User: The target is the DUF6292 domain-containing protein from Thermomonospora curvata.

Target sequence: MHRSGKSQGYPAPHPDPKVDAFRPYIEKAVTALKEAGLTVIESWMDPCDPIDATIRLGGWALVWDEWDGWRLGVFVSGRQGVRTVLHDTVRFEGGPRLAVVELAQRVRDFTRGSVEQITGAALAEAAVR

Starting antibody Fv, numbered sequentially along each chain: VH: QVQLQQSGTELKKPGASVKISCKATGYNFTKHTIEWIKQRPGHGLEWIGEINLFKDKINYNENFKGKATFTANTSSNTVYMQLSSLTSEDSAVYYCAREQPFEGLPYWGQGTLVTVSA VL: DIVMTQSQKFMSTSVGDRVSVTCKASQNVRYLLAWYQEKPGQSPKTLIYSALIRASGVPDRFTGSASGTDFTLTITNVQSEDLAEYFCQQYNSLPFTFGGGTKLEIK

Backbone model:
């Protein structure tokens, strides 16, 4: 697949202005995911009811739609102009305007399960800087 | 290019302690989690725990609480594991590995052999 | 803790054959499973992640599949360099756990 016009997982501008109006939000989502340490392979936006977007995270993907917001699942198939199919989806609460930092944290937490917090010794070494 | 370089082989007596280093290069050190893995012949691989530098959190496998202690130095991009009160059961190869969300452990150090003998 | 079971500790095969290494999780791991290859004298190398996805640079003769809690690494057209031990690992929940390993011998 050639990715001319794409910049490291960000969506290309879409020719339909109604779809492209969501590009800044999707770009912020990609940035937040990268800042959280996730690999973003590619993303795209598609028209239709609802307008949606896909962000590929390797073998997983996020799909956003303008009605219901974000869902995460194992990527089965999809590309620009072809409806994305996910397996074993989980829908995130917060709707289509969920803060992108919160989205990134939820994706990161999804991959971690239960986490026991232990803080003292690690903080002592980090503070040496 | 992500690289994890571990400190060298350790020969220790029972009751001593050892501190293994894992120096990370080729990525943003504070955005990722380093996992520690124990490998003994005949006992497979065992997760010791992790240090999550993104959230400043440490998780230990219950079987290693009190045995292993993780620390980090962000100015040198290095994580450390100290093993205390060494016994022959602690003789193993120890790996550090960098976790990647959805990808498990794509990056491994070269391993550090610790041998504990009288 | 999630127990990962590789029921065959040793497998023997010949160059050109097809072999399947199996791994069973004691509970749902949501496709958060990796397969590692460990060759003598080398660190583990990721072959498959997310149960199904081949890691970069891994030959296409390695494939992963999943059915419920049963996971399979399939090697087609086995090559002599595939002499190694193969481990599954779940990363769905802490503590992360590994299968006991399957040593593949090439006749």
């Amino acid at each position: 697949m050639h990715r001319s016009g794409k910049s490291q997982g960000y969506p290309a501008p879409h020719p339909d202005p109604k779809v492209d109006a969501f590009r800044p939000y999707i770009e912020k989502a990609v940035t937040a995911l990268k800042e959280a340490g996730l690999t973003v392979i590619e993303s795209w936006m598609d028209p239709c009811d609802p307008i949606d977007a896909t962000i590929r995270l390797g073998g997983w993907a996020l799909v956003w739609d303008e009605w219901d917001g974000w869902r995460l699942g194992v990527f089965v198939s999809g590309r620009q102009g072809v409806r994305t199919v996910l397996h074993d989806t989980v829908r995130f609460e917060g709707g289509p305007r969920l803060a992108v930092v919160e989205l990134a944290q939820r994706v990161r937490d999804f991959t971690r399960g239960s986490v026991e917090q232990i803080t003292g010794a690690a903080l002592a070494e980090a503070a040496v800087r | 290019q992500v690289q994890l370089q571990q400190s060298g082989t350790e020969l220790k007596k029972p009751g001593a302690s050892v501190k293994i280093s894992c120096k990370a290069t080729g990525y943003n050190f504070t955005k990722h989690t380093i996992e520690w893995i124990k490998q003994r012949p005949g006992h497979g691989l065992e997760w010791i725990g992790e240090i999550n530098l993104f959230k400043d959190k440490i998780n230990y496998n219950e079987n290693f609480k009190g045995k292993a202690t993780f620390t980090a130095n962000t100015s040198s991009n290095t994580v450390y594991m100290q093993l205390s009160s060494l016994t022959s059961e602690d003789s193993a190869v120890y790996y550090c590995a960098r976790e990647q969300p959805f990808e498990g452990l794509p990056y491994w150090g070269q391993g550090t052999l610790v041998t504990v003998s009288a | 803790d999630i127990v990962m079971t590789q029921s065959q500790k040793f497998m023997s095969t010949s160059v050109g054959d097809r072999v399947s290494v199996t791994c069973k999780a004691s509970q749902n791991v949501r496709y958060l499973l990796a397969w590692y290859q460990e060759k003598p004298g080398q660190s583990p190398k990721t072959l498959i992640y997310s149960a199904l996805i081949r890691a970069s640079g891994v030959p296409d003769r390695f494939t992963g599949s999943a059915s419920g809690t049963d996971f399979t690494l399939t090697i087609t057209n086995v090559q002599s360099e595939d002499l190694a031990e193969y481990f599954c690992q779940q990363y769905n929940s802490l503590p992360f756990t590994f299968g006991g390993g399957t040593k593949l011998e090439i006749k």

Advisor: All structures and binding effects here are computed predictions, not measurements.

User: What happens with VH Thr33 to Pro and VH Pro101 to Glu?

Advisor: The design is a predicted loss, so the parent sequence stays. VH Glu101 keeps the contact with target Leu38, adding a salt bridge to target Arg108 and a hydrogen bond to target Thr111. VH position 33 only grazes the target either way. However, VH Gln100 loses its hydrogen bond to target Gly37 and two CDR-H2 contacts disappear, which may outweigh the new bonds.

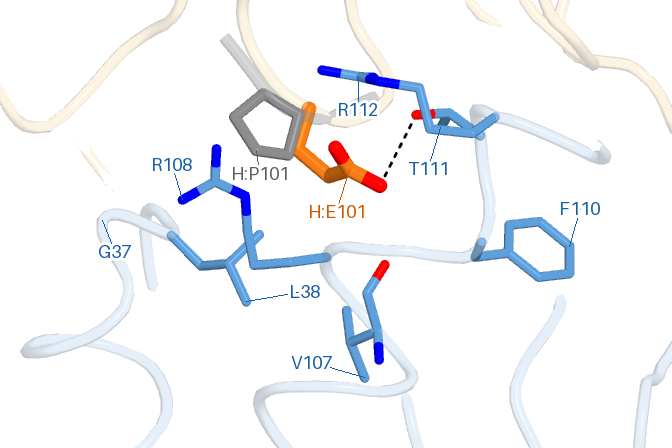
VH Pro101 to Glu near target Leu38, Arg108 and Thr111, with the old side chain gray, the new one orange and the target blue. In every panel, a dashed line is a polar contact in that particular model; some don't hold up in repeat predictions, and the text doesn't count them.

User: And VH Ile58 to Glu with VL Arg30 to Tyr?

Advisor: This also gives a predicted loss. VH Ile58 pairs its backbone with target Ile118 and touches target Ala122, whereas Glu finds no lasting partner. As the pose shifts, VL Tyr30 lies against target Ile118, giving up arginine's packing and hydrogen bond with target Phe110. Either mutation could be responsible.

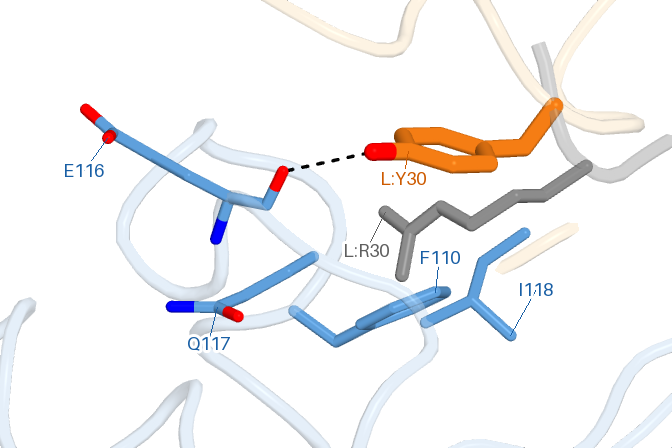
VL Arg30 to Tyr, with target Phe110 and Ile118.

User: What about VH Lys31 to Thr and VH His32 to Tyr?

Advisor: They bring a predicted gain, and both enter the parent sequence. The pose shifts, and VH position 31 trades contact with target Glu35 for a hydrogen bond from its backbone to target Arg108. VH Tyr32 rests on target Gly37 as histidine does, and also hydrogen-bonds to its backbone. Removing a positive charge near that arginine may help, though the two effects are not separated.

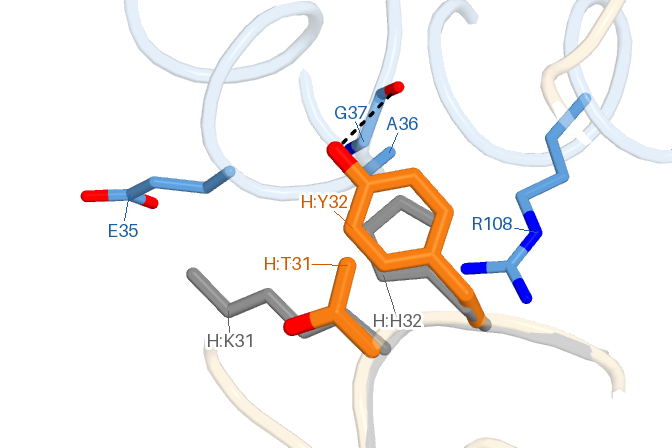
VH Lys31 to Thr and VH His32 to Tyr near target Glu35, Gly37 and Arg108, with the old binder overlaid on the new pose.

User: How do VH Thr33 to Val and VH Glu99 to Phe fare?

Advisor: The result is a predicted gain, and both carry forward. VH Val33 packs against target Arg112, which threonine only brushes, while VH Phe99 gives up the salt bridge to that arginine. Elsewhere, VH Phe102 reaches target Leu57 and VH Thr31 meets target Ala36. The added nonpolar packing plausibly makes up for the lost charge pair.

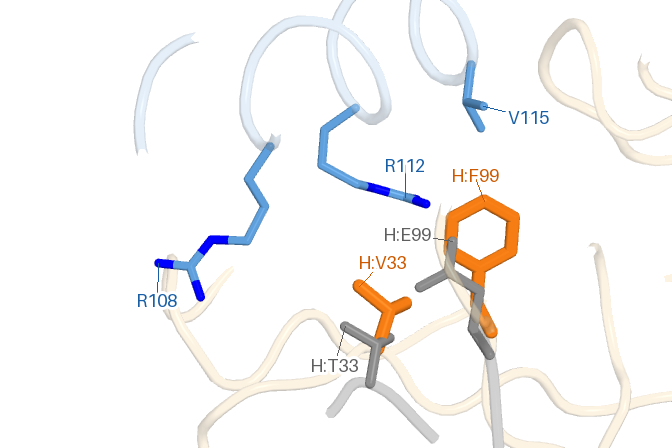
VH Thr33 to Val and VH Glu99 to Phe, with target Arg108, Arg112 and Val115.

User: What comes of VH Phe54 to Tyr with VL Leu32 to Glu?

Advisor: A predicted gain makes this design the parent sequence. Both positions keep their partners, with VH Tyr54 against target Arg108 and VL Glu32 against target Trp60. VL Leu94 and Phe96 now settle against target Arg112, which may contribute, but the mutated residues' own contacts do not explain the gain.

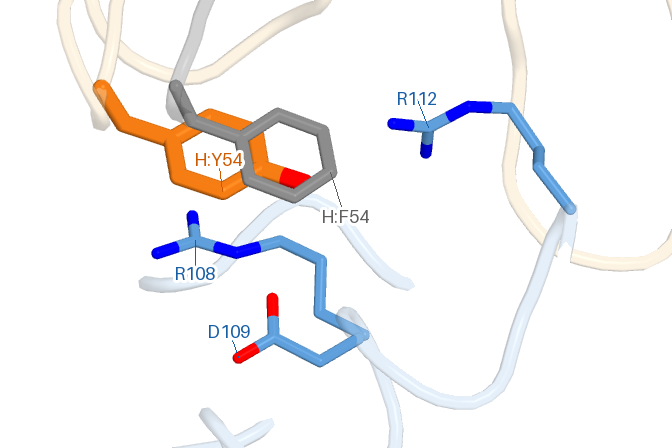
VH Phe54 to Tyr, with target Arg108, Asp109 and Arg112.

User: And VH Thr31 to Asn with VL Asn92 to Arg?

Advisor: The predicted loss is large, and neither is kept. VH Asn31 bonds to the backbone of target Glu35, replacing threonine's contacts with target Ala36 and Arg108. VL Arg92 bonds to target Ser114, replacing a backbone pairing with target Gly113. The new hydrogen bonds seem to be poor substitutes for the old ones.

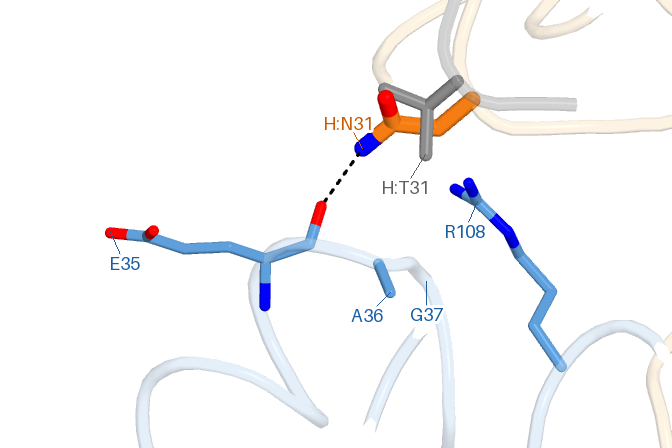
VH Thr31 to Asn, with target Glu35, Ala36 and Arg108.

User: What about VH Gln100 to Glu and VL Glu32 to Leu?

Advisor: That pair gives a predicted loss. VH Gln100 hydrogen-bonds to target Thr39 and the target Gly37 backbone, while Glu holds neither in the shifted pose, perhaps because it lacks the amide's donor group. VL Leu32 keeps target Trp60 and adds target Phe110, apparently without compensating.

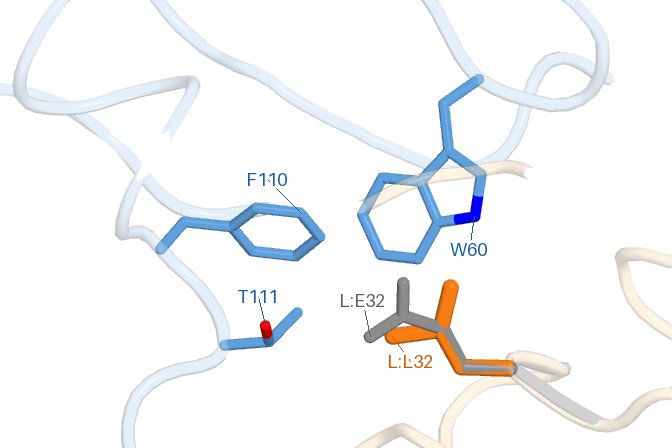
VL Glu32 to Leu near target Trp60 and Phe110, with the old binder overlaid on the new pose.

User: How about VL Tyr31 to Asn and VL Phe96 to Ile?

Advisor: Predicted binding is essentially unchanged, so the parent sequence stays. VL Asn31 only skims target Val74, where tyrosine packs, and VL Ile96 loses phenylalanine's contact with target Arg112. VH Glu35 gains a salt bridge to that arginine, possibly offsetting the loss of the two rings.

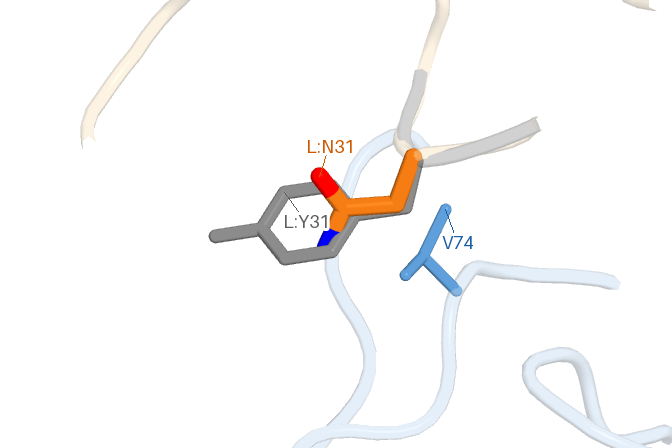
VL Tyr31 to Asn near target Val74, with the old binder overlaid on the new pose.

User: What do VH Tyr32 to His and VH Asp56 to Gly do?

Advisor: They cause a large predicted loss, which the contacts do not readily explain. VH His32 still touches target Gly37 and even adds a hydrogen bond, and VH position 56 has no stable partner either way. Only the contact between VH Thr31 and target Ala36 disappears. Glycine might loosen CDR-H2, but that is conjecture.

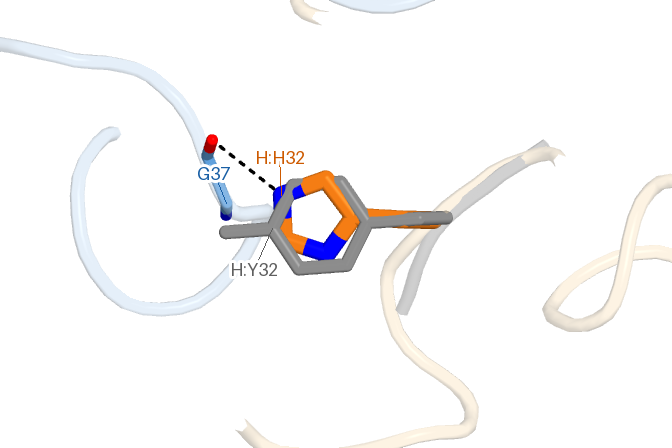
VH Tyr32 to His, with target Gly37.

User: And VH Tyr54 to Lys with VL Ile53 to Thr?

Advisor: A large predicted loss follows. VH Lys54 replaces a ring lying against target Arg108 with a positive charge, which probably repels it. VL position 53 moves from target Gly58 to Gly59, and VL Arg30 and Glu32 both lose target Trp60, so the cost may involve both chains.

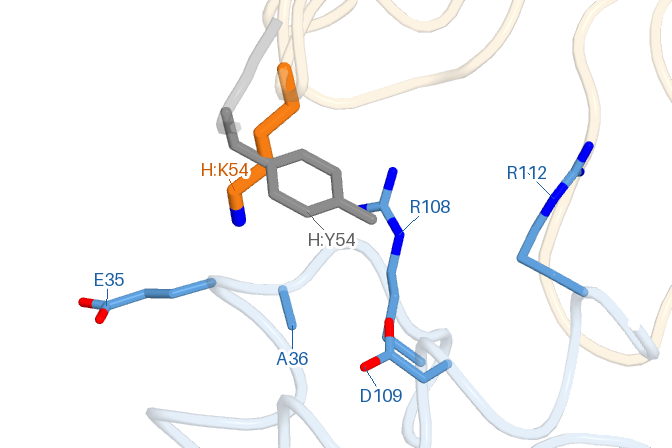
VH Tyr54 to Lys, with target Arg108, Asp109 and Arg112.

User: What about VH Tyr54 to Asp and VL Arg30 to Gln?

Advisor: This design shows a large predicted loss. It cannot be placed reliably on the target, so its contacts are unknown. In the parent sequence, VH Tyr54 covers target Arg108 and VL Arg30 lies against target Trp60 and Phe110. Shortening both side chains may remove two supports at once.

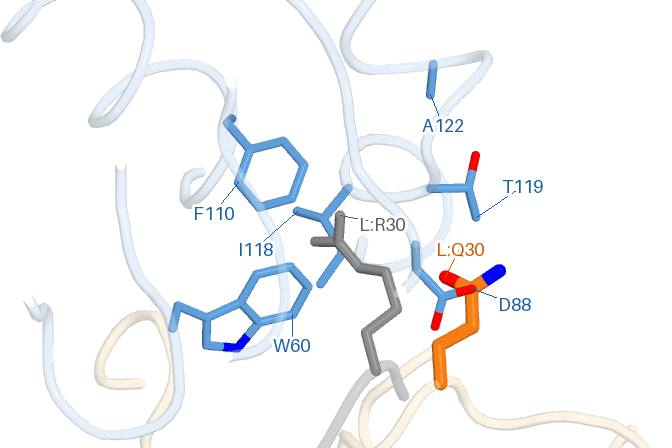
VL Arg30 to Gln, with target Trp60 and Phe110.

User: How do VH Lys55 to Gln and VL Ser93 to Tyr fare?

Advisor: They yield a predicted loss. Neutral VH Gln55 cannot keep lysine's salt bridge to target Asp109, and VL Tyr93, like serine, makes only glancing contact. The pose shifts, and VH Phe102 and VL Arg30 both leave target Phe110. The missing charge pair and the reduced packing could each matter.

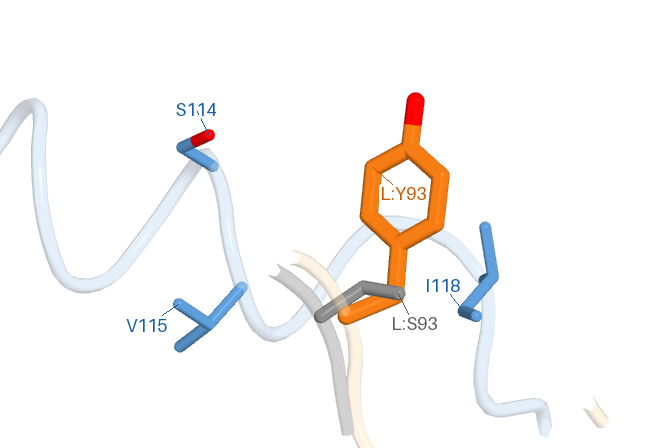
VL Ser93 to Tyr near target Ser114, Val115 and Ile118, with the old binder overlaid on the new pose.

User: And VL Arg30 to Pro with VL Tyr31 to Asn?

Advisor: Here the predicted loss is large. The pose shifts, and the pair's packing against target Trp60, Phe110 and Val74 fades to light touches at most. Because VL Asn31 is tolerated alongside VL Ile96, proline is the likelier cause, perhaps through its short reach or constrained backbone.

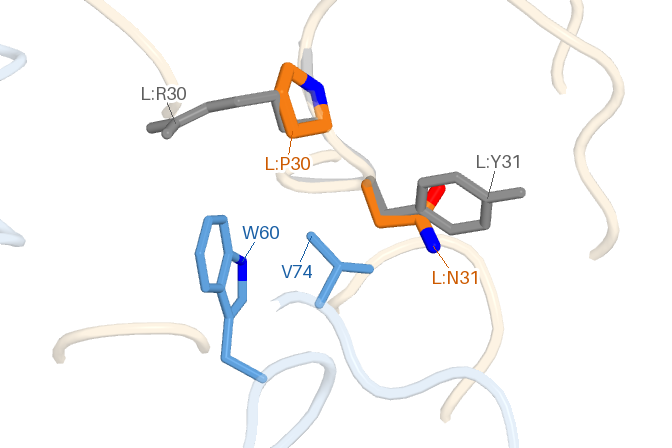
VL Arg30 to Pro and VL Tyr31 to Asn near target Trp60 and Val74, with the old binder overlaid on the new pose.

User: What happens with VH Thr31 to Lys and VH Tyr54 to Phe?

Advisor: Restoring these starting residues produces a large predicted loss. VH Lys31 gives up threonine's contacts and puts a positive charge beside target Arg108. VH Phe54 still packs against that arginine, so repulsion from lysine is the more plausible cause. The pose also shifts, taking VH Phe99 off target Thr111 and Arg112.

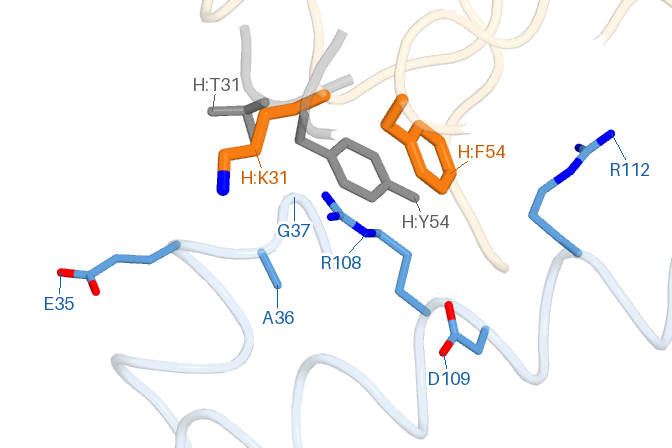
VH Thr31 to Lys and VH Tyr54 to Phe, with target Ala36, Arg108 and Arg112.

User: Which design is best overall?

Advisor: The best combines VH Thr31, Tyr32, Val33, Tyr54 and Phe99 with VL Glu32, for a large predicted gain over the start and a confidently modelled interface.

Final sequence: VH: QVQLQQSGTELKKPGASVKISCKATGYNFTTYVIEWIKQRPGHGLEWIGEINLYKDKINYNENFKGKATFTANTSSNTVYMQLSSLTSEDSAVYYCARFQPFEGLPYWGQGTLVTVSA VL: DIVMTQSQKFMSTSVGDRVSVTCKASQNVRYELAWYQEKPGQSPKTLIYSALIRASGVPDRFTGSASGTDFTLTITNVQSEDLAEYFCQQYNSLPFTFGGGTKLEIK

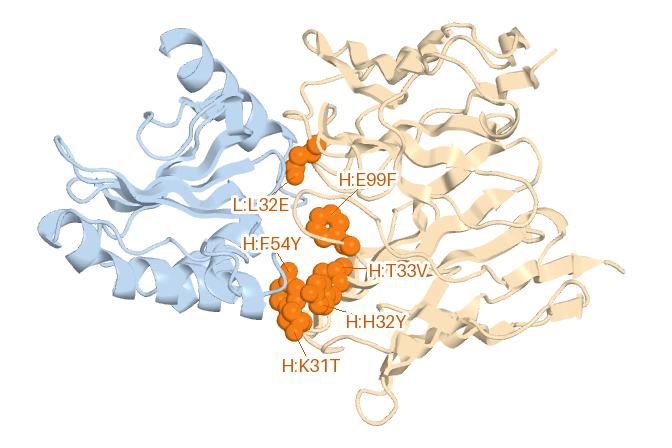
The final complex, with the target pale blue, the binder pale orange and side chains that differ from the start as orange spheres.

User: What does this target want from a binder?

Advisor: The predictions favor an interface built around aromatic VH Phe102, which sits in a largely hydrophobic target patch including Leu38, Leu57, Trp60, Leu72, Val107 and Phe110, although no mutation tests it. Long VL Arg30 covers target Trp60 and Phe110, and the VH Gln100 amide bonds to target Gly37 and Thr39.

Around the target's arginines, they favor mostly neutral side chains: small VH Thr31 and aromatic VH Tyr54 by target Arg108, and nonpolar VH Val33 and Phe99 by target Arg112. Salt bridges join VH Glu50 to target Arg112 and VH Lys55 to target Asp109.

Since the mutations come in pairs, individual preferences remain inferences. The predictions argue against lysine near target Arg108, replacing VL Arg30, and giving up the hydrogen bonds of VH Thr31 or Gln100.